Tuning an antibody Fv against Yersinia LafD

The target is the flagellar protein LafD from Yersinia: MTILATAEALSSELESVSQSKDWPRLLLVDERVAHLLVSIAKQKVSSDSVQSLKLLQQSHQRAIQRCQAYQQVLKADMEQMRNRQEGISAYAATAIRAYHDMAQEEGR

The starting design, with VH and VL each numbered sequentially, is: VH: EVQLQQSGPELVKPGASVKISCKASGYTFLRYFMNWVKQSHGKSLEWIGNIYPLEDDISYNQKFKGKATLTVDKSSTTAYMELRSLTSEDSAVYYCTRSSRRRRTFDYWGQGTTLTVSS VL: DIVMTQSHKFMSTSVGDRVSITCKASQDILLFLAWYQQKPGQSPKLLIYSASNRHTGVPDRFTGSGSGTDFTFTISSVQAEDLAVYYCQQSLNFPLTFGGGTKLEIK

The predicted pose of the binder on its target:
């Protein structure tokens, strides 16, 4: 599968997974994005791949933003739940992990 | 806090080899590239290569293939660079520096190791 | 290899001035561009990554802009402690490559 085809597939998956809030799967897709960027670093980037990489960067940024927005909702809900002494679900915990892995891996 | 601690200065004779160490702490060692960068006196920075410890994935700048060998010890979170067949052109300050897979920018640097190759 | 060119090796400025340093890539590198500061006797320090994002703890006076092949690093109000050499670096392809550096001097 070419760089072009892989970048297009990952862009589509990032959009689909983040829109459906499938945060565990988003972590898996993000790992594939990181692996693609390492592969790209090792080879010459053709002009036809540049546009696909720009679209991939845009899709990745939107996925981060969707994850961050969900994290803010969870933060508010957790304060309400603490007042009522309710717990947080395992599903919500994976969204927090996804944000950390995607946005803060580089020391932010 | 992230720290990269390099071994001390080296004074060596031409034709010898040297092994410079970089002890990493304060982060998940396996999940970041460890890079090596050369800075000759009064000159710009040259990337030598890197290693991604989780996958043992090593990449070299072609200029340094055969000159430098990069390894890691995962249990001690220490990266090593061996330079062989030393000449006066290898005299420089050598840095280890961390990067991620996505950005490949150097967010934390060691203090540098000065290598002097005396004729 | 992607060649990074900083056309000015030296720039003179005064405290309080606005100064801009340019960097040109030999091919399109998208936003894969970083800026580093190196003060005398110190290791380089990351200031800007991905062309325009400040690294943690970097003061607001340091900004970056540009995309593709033409990039600019700006200090909005130079301070005495900004005396350093500034390097750009492309992060798209191996070998990772640096510009030749621009030394900022205070008059």
């Amino acid at each position: 599968m070419t760089i072009l085809a892989t970048a297009e597939a990952l862009s589509s998956e990032l959009e689909s997974v983040s829109q459906s809030k499938d945060w565990p799967r988003l972590l898996l897709v993000d790992e594939r994005v990181a692996h693609l960027l390492v592969s790209i670093a090792k080879q010459k980037v053709s002009s036809d791949s540049v546009q696909s990489l720009k679209l991939l960067q845009q899709s990745h940024q939107r996925a981060i933003q969707r994850c961050q927005a969900y994290q803010q909702v969870l933060k508010a809900d957790m304060e309400q739940m603490r007042n009522r002494q309710e717990g947080i679900s395992a599903y919500a915990a994976t969204a927090i992990r996804a944000y950390h892995d995607m946005a803060q891996e580089e020391g932010r | 806090e992230v720290q990269l601690q390099q071994s001390g200065p080296e004074l060596v004779k031409p034709g010898a080899s040297v092994k410079i160490s970089c002890k990493a702490s304060g982060y998940t060692f396996l999940r970041y590239f460890m890079n090596w960068v050369k800075q000759s006196h009064g000159k710009s920075l040259e990337w030598i290569g890197n290693i991604y410890p989780l996958e043992d994935d090593i990449s070299y700048n072609q200029k340094f293939k055969g000159k430098a060998t990069l390894t890691v010890d995962k249990s001690s979170t220490t990266a090593y660079m061996e330079l062989r067949s030393l000449t006066s052109e290898d005299s420089a300050v050598y840095y280890c520096t961390r990067s991620s897979r996505r950005r490949r920018t150097f967010d934390y640097w060691g203090q540098g190791t000065t290598l002097t190759v005396s004729s | 290899d992607i060649v990074m060119t900083q056309s000015h090796k030296f720039m003179s400025t005064s405290v309080g001035d606005r100064v801009s340093i340019t960097c040109k890539a030999s091919q399109d590198i998208l936003l894969f561009l970083a800026w580093y500061q190196q003060k005398p006797g110190q290791s380089p320090k990351l200031l800007i990554y991905s062309a325009s994002n400040r690294h943690t703890g970097v003061p607001d006076r340091f900004t970056g802009s540009g995309s593709g092949t033409d990039f600019t690093f700006t200090i909005s109000s130079v301070q005495a402690e900004d005396l350093a050499v500034y390097y750009c670096q492309q992060s798209l392809n191996f070998p990772l490559t640096f510009g030749g550096g621009t030394k900022l001097e205070i008059k």

All structures and outcomes here are computed predictions, and none was measured.

What happens when VH R102T/D107T, in CDR-H3, is combined with VL L30I, in CDR-L1?

Result: Computed binding drops sharply. In the starting design, VH R102 forms a salt bridge with target D30, lies against A34 and L37, and hydrogen-bonds to the D101 backbone. VH D107 grazes target E106, while VL L30 rests on target V50, L53 and K54. The variant cannot be placed reliably, and no single change can be blamed.

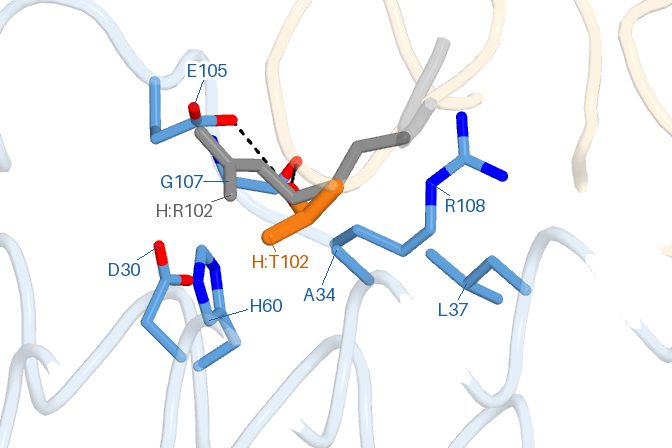
VH R102T near target D30, A34 and L37, with the old side chain gray, the new one orange and target residues blue. The close-ups each come from a single predicted structure, whose polar contacts are dashed; the text follows the consensus of the predictions, so the two can differ.

What does VH R102T do alone?

Result: It makes a far poorer predicted binder, again with an uncertain pose. Threonine is short and neutral, so it cannot reproduce the salt bridge to target D30. With the rest of the starting design unchanged, nothing seems to make up for the arginine's contacts.

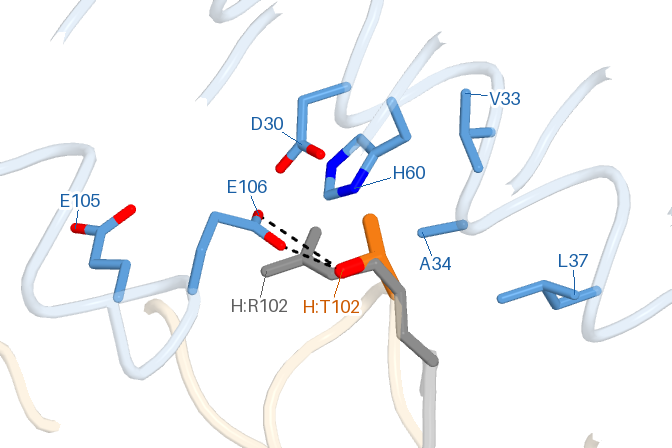
VH R102T beside target D30, V33, A34 and L37.

How does the starting design respond to VH Y32I, in CDR-H1?

Result: Computed binding is about the same. The tyrosine only brushes target E105 and E106, whereas isoleucine settles against E106. A nonpolar contact with a charged loop residue probably offers little, and the change is not kept.

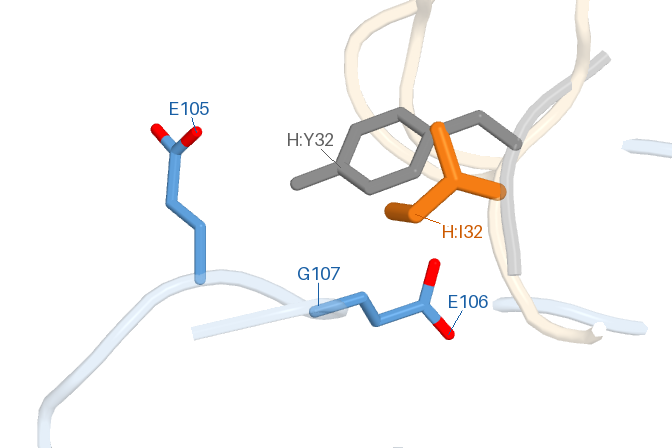
VH Y32I near target E105 and E106.

And VL F32L, in CDR-L1?

Result: The variant is predicted to bind more weakly. The phenylalanine lies against target Q57, and with leucine there is no dependable pose. A flat ring may cover the glutamine better than a smaller, branched side chain can.

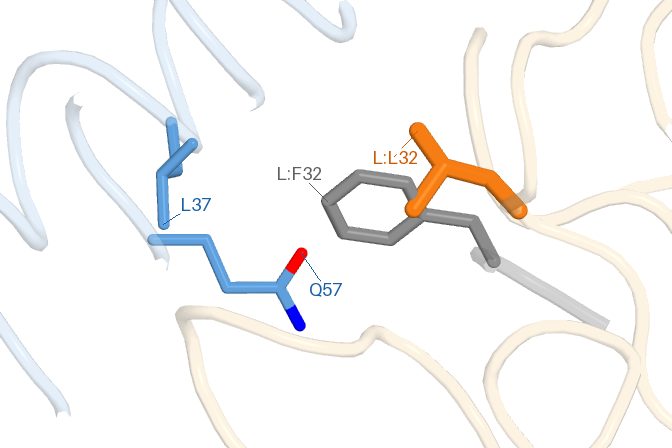
VL F32L with target L37 and Q57.

What follows from VH D57E, in CDR-H2?

Result: Computed binding goes down steeply. The aspartate forms a salt bridge with target K42. Glutamate keeps the charge but adds a carbon, and the pose becomes uncertain, suggesting that reach matters here as well as charge.

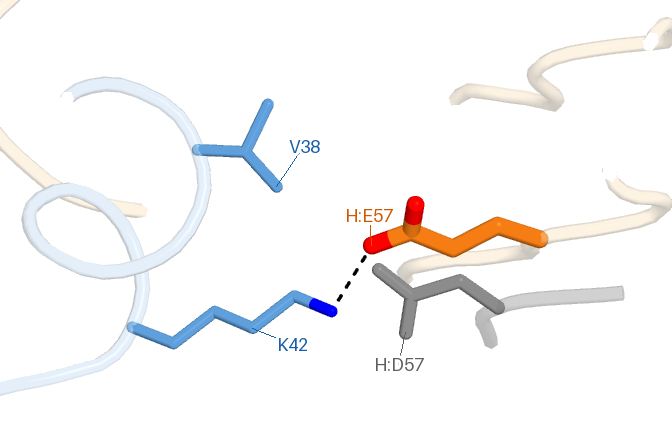
VH D57E with target V38 and K42.

What about VH S59R, in the same CDR?

Result: This is a much poorer predicted binder, with no trustworthy placement. The serine just reaches target K42. Arginine would bring bulk and a positive charge beside that lysine, and either could be disruptive.

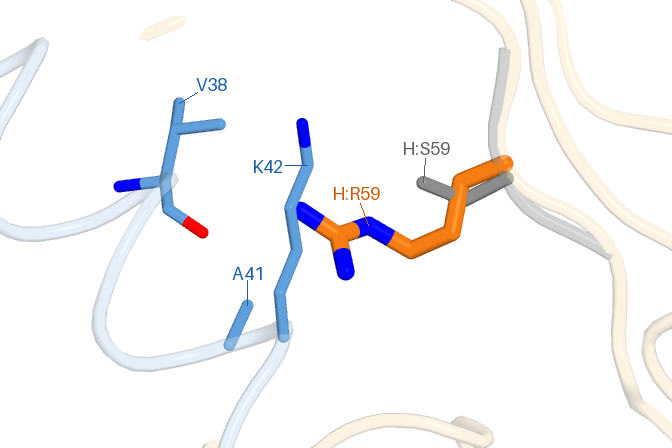
VH S59R, laid onto the earlier design's pose, near target V38, A41 and K42.

How does VH R103E, a charge reversal in CDR-H3, fare?

Result: Predicted binding is essentially unchanged. The arginine lies along target E106 and forms a salt bridge with it, while glutamate makes no lasting contact with the target. That bridge apparently contributes little, and the starting design stays in place.

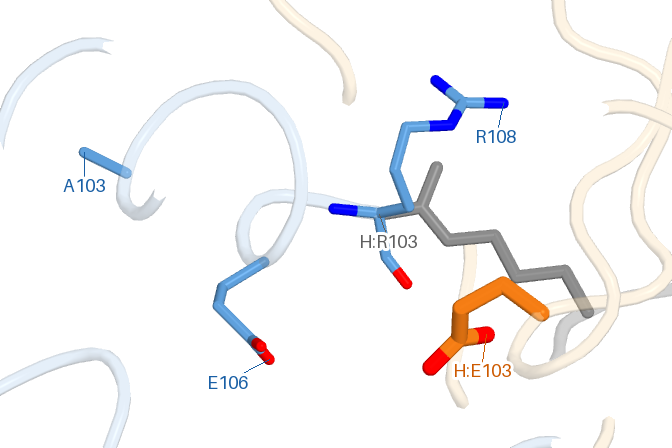
VH R103E near target A103 and E106.

What does VH S59Q do?

Result: Computed binding falls a long way. The serine's light touch on target K42 again gives way to an unresolved pose. Since glutamine is neutral, size is the likelier problem shared by both replacements.

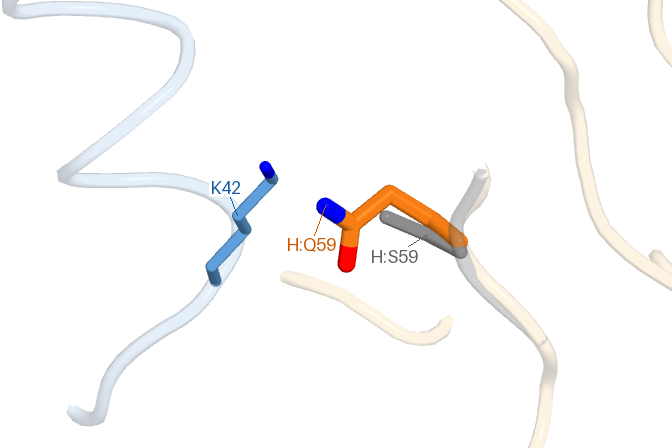
VH S59Q, laid onto the earlier design's pose, beside target K42.

What happens with VH R103P?

Result: The variant is predicted to bind far more weakly, and its pose is unreliable. Glutamate gave up the bridge to target E106 at no evident cost, so that loss is an unlikely explanation. Proline restricts the backbone and may distort CDR-H3.

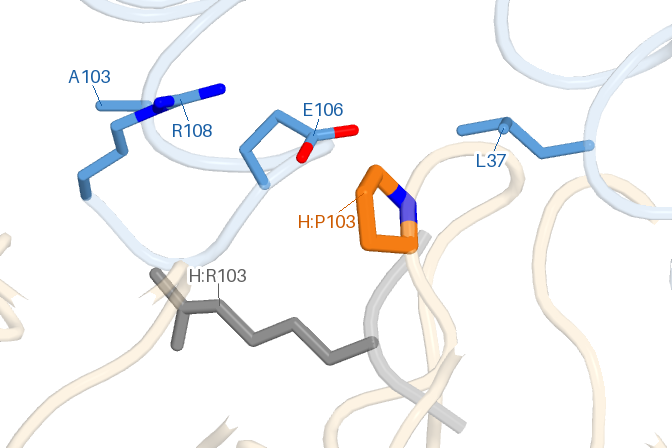
VH R103P with target L37, A103 and E106.

What comes of VH R102T together with VL L30I/N93Q, in CDR-L1 and CDR-L3?

Result: Computed binding goes up, and this becomes the best design so far. VH T102 trades the arginine's bridge to target D30 for a seat against V33, A34 and H60, a patch that suits a compact side chain. VL I30 still covers target V50, L53 and K54. VL Q93 keeps the asparagine's hydrogen bond to the target Q43 backbone but loses the one to I40. Elsewhere, VL L31 gains contact with target K54 and a backbone hydrogen bond to Q57, and VL Y49 hydrogen-bonds to target Q61.

VH R102T was damaging alone, so its effect evidently depends on its partners. The gain belongs to the combination, and all three changes carry forward.

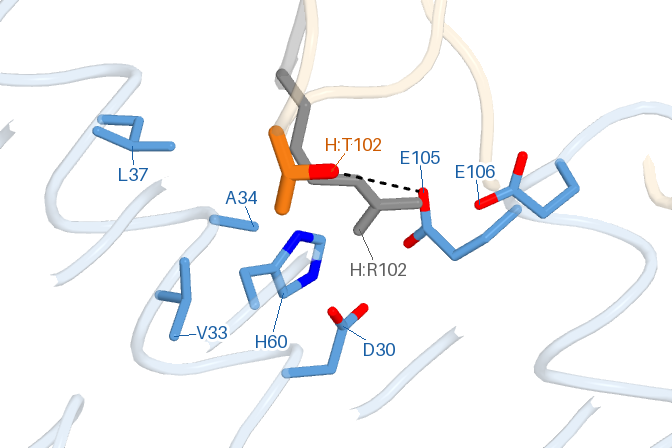
VH R102T with target D30, V33, A34 and H60.

On this design, what does VH T102L do?

Result: It gives a poorer predicted binder. Leucine keeps target V33 and A34 but touches D30 instead of H60. VL L31 also loses target K54, and VL Y49 loses target Q61. In this setting, the larger side chain may shift the whole Fv.

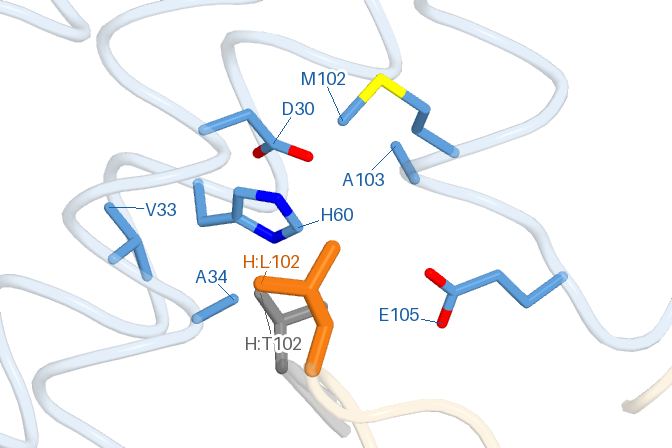
VH T102L near target D30, V33, A34 and H60.

What about VH Y32R?

Result: Computed binding goes down. The tyrosine now rests against target Q104, whereas arginine only skims E105. VH R101 gains a salt bridge to target D30 but leaves V38, and VL Y49 loses target Q61. The new charge pair seems not to repay the lost packing.

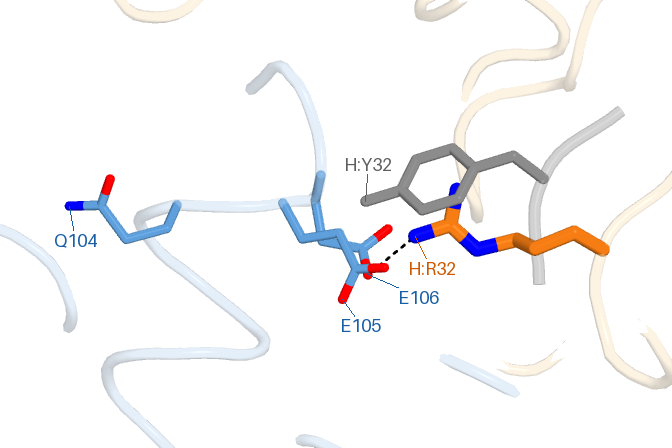
VH Y32R beside target Q104, E105 and E106.

How does VH D107T fare on the best design so far?

Result: The variant is predicted to bind more tightly, and the change is kept. The aspartate had no stable contact, and threonine only grazes target E105. However, VH R103 now lies against E105 and forms a salt bridge with it, although VL Y49 loses some packing with target Q61. Removing a negative charge plausibly lets this acidic target loop come closer.

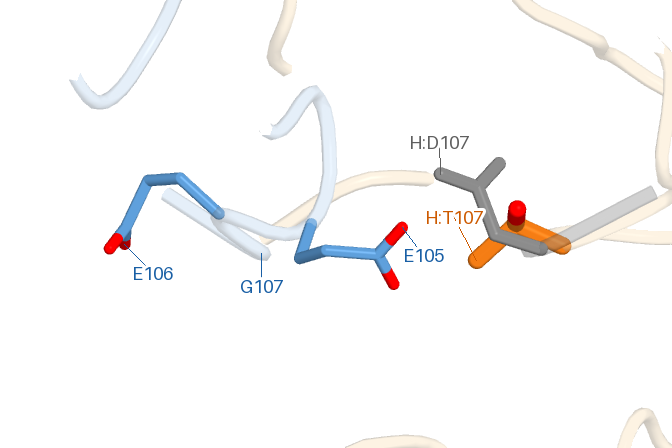
VH D107T near target E105 and E106.

What is the effect of VH T105D, also in CDR-H3?

Result: Predicted binding weakens. Neither side chain makes a persistent contact with the target, but VH R101 loses its hold on target V38. The contacts explain little here, and an indirect effect on loop shape is possible.

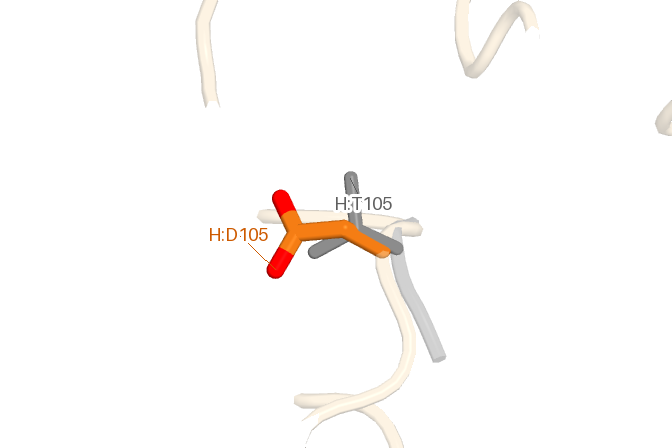
VH T105D, with no target residue close enough to be drawn.

What happens when VH S100V, in CDR-H3, joins VL Y49R/N53T, in the framework and CDR-L2?

Result: This is a far poorer predicted binder. VH V100 meets target E105, where serine had no regular contact. VL R49 keeps the tyrosine's hydrogen bond to target Q61 and adds a salt bridge to E105, which VH T107 and VL H55 also press against. Meanwhile, VL T53 scarcely reaches target Q61, where asparagine had packed, and VH R101 leaves target V38. Gathering contacts around E105 may cost a better fit on the helices, but the step does not separate the changes.

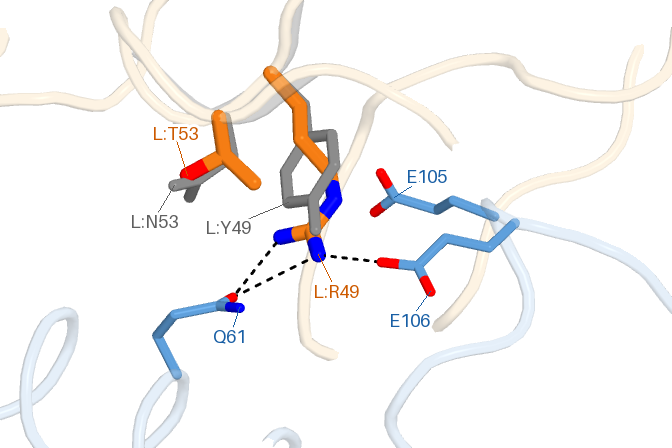
VL Y49R/N53T with target Q61, E105 and E106.

And VH F106L, in CDR-H3, with VL I30L/N53T?

Result: Computed binding declines. Neither residue at VH 106 holds a target contact, and VL L30 covers the same patch as isoleucine. VL T53 again loosens contact with target Q61, and VL Y49 loses its hydrogen bond there. VL L31 moves its packing from target K54 to Q57, while VH T107 and VL T56 gain target E105 and E106, respectively. The weaker grip on Q61 is a plausible cause, though no change is isolated.

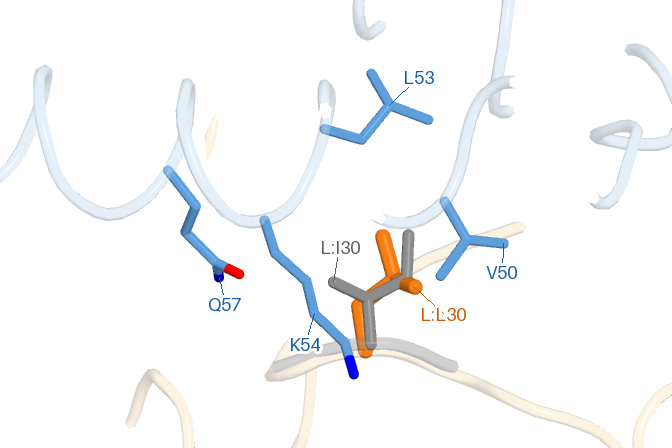
VL I30L with target V50, L53, K54 and Q57.

What does VH Y32R do with VH T107 in place?

Result: The variant is predicted to bind much more weakly. The ring's packing against target Q104 becomes a glancing touch on D101 and Q104. VH R101 again exchanges target V38 for a bridge to D30, and VH R103 loses target E105. Arginine at VH 32 appears to unsettle the neighbouring CDR-H3 in both settings.

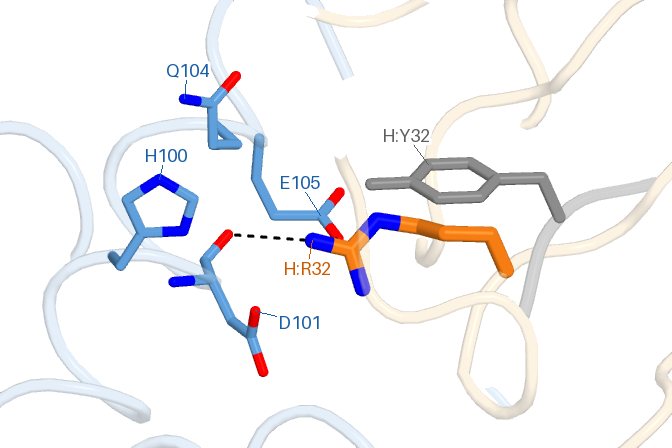
VH Y32R near target H100, D101, Q104 and E105.

What follows from VH R98S, at the base of CDR-H3?

Result: It is a better predicted binder and is kept. The arginine hydrogen-bonded to the backbone of target Q104, and serine also bonds to that residue. New hydrogen bonds join the VH S100 backbone to target Q104, VH Y32 to the target H100 backbone, and VL T56 to target E105, while VH R103 loses its packing against E105. The smaller side chain probably makes room for the target loop to settle in.

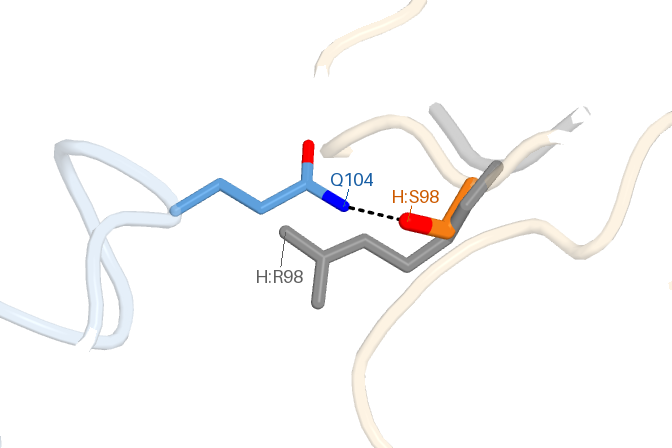
VH R98S beside target Q104.

The best design overall carries VH R98S/R102T/D107T and VL L30I/N93Q. It is a far better predicted binder than the starting design, and its interface is modelled with confidence.

Its sequence is: VH: EVQLQQSGPELVKPGASVKISCKASGYTFLRYFMNWVKQSHGKSLEWIGNIYPLEDDISYNQKFKGKATLTVDKSSTTAYMELRSLTSEDSAVYYCTSSSRTRRTFTYWGQGTTLTVSS VL: DIVMTQSHKFMSTSVGDRVSITCKASQDIILFLAWYQQKPGQSPKLLIYSASNRHTGVPDRFTGSGSGTDFTFTISSVQAEDLAVYYCQQSLQFPLTFGGGTKLEIK

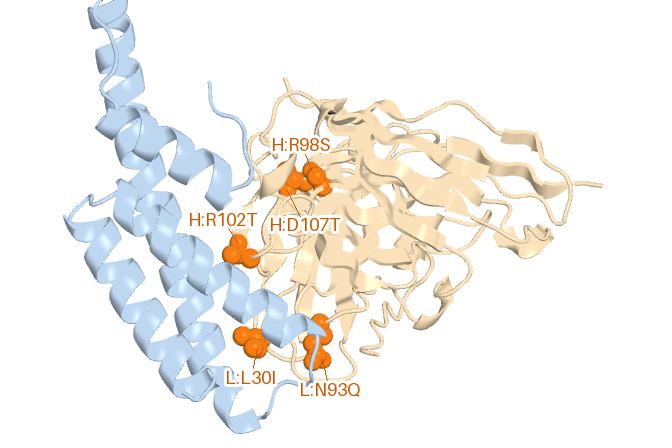
The whole final complex, with the target pale blue, the binder pale orange and side chains that differ from the start as orange spheres.

What, then, does this target want? On its helices, the predictions favor close packing. VH T102 fits against target V33, A34, L37 and H60, although threonine helped only alongside the VL changes. VH F33 and R101 cover target V38, with the arginine also pairing with E31. Target K42 prefers a short acid at VH 57 and a small neighbour at VH 59.

From VL, the models favor an aliphatic side chain at 30 for target V50, L53 and K54, and rings at 32 for target Q57 and at 94 for target A41 and K42. VL Q93 hydrogen-bonds to the target Q43 backbone, and VL Y49 and N53 hold target Q61. The target loop around Q104 is best served by small, neutral, polar residues at VH 98 and 107, with tyrosines at VH 32 and 108.

The predictions argue against arginine at VH 32, longer side chains at VH 57 and 59, leucine at VH 102 or VL 32, proline at VH 103 and aspartate at VH 105. They also warn against trusting a new salt bridge when it comes with lost contact at target V38 or Q61.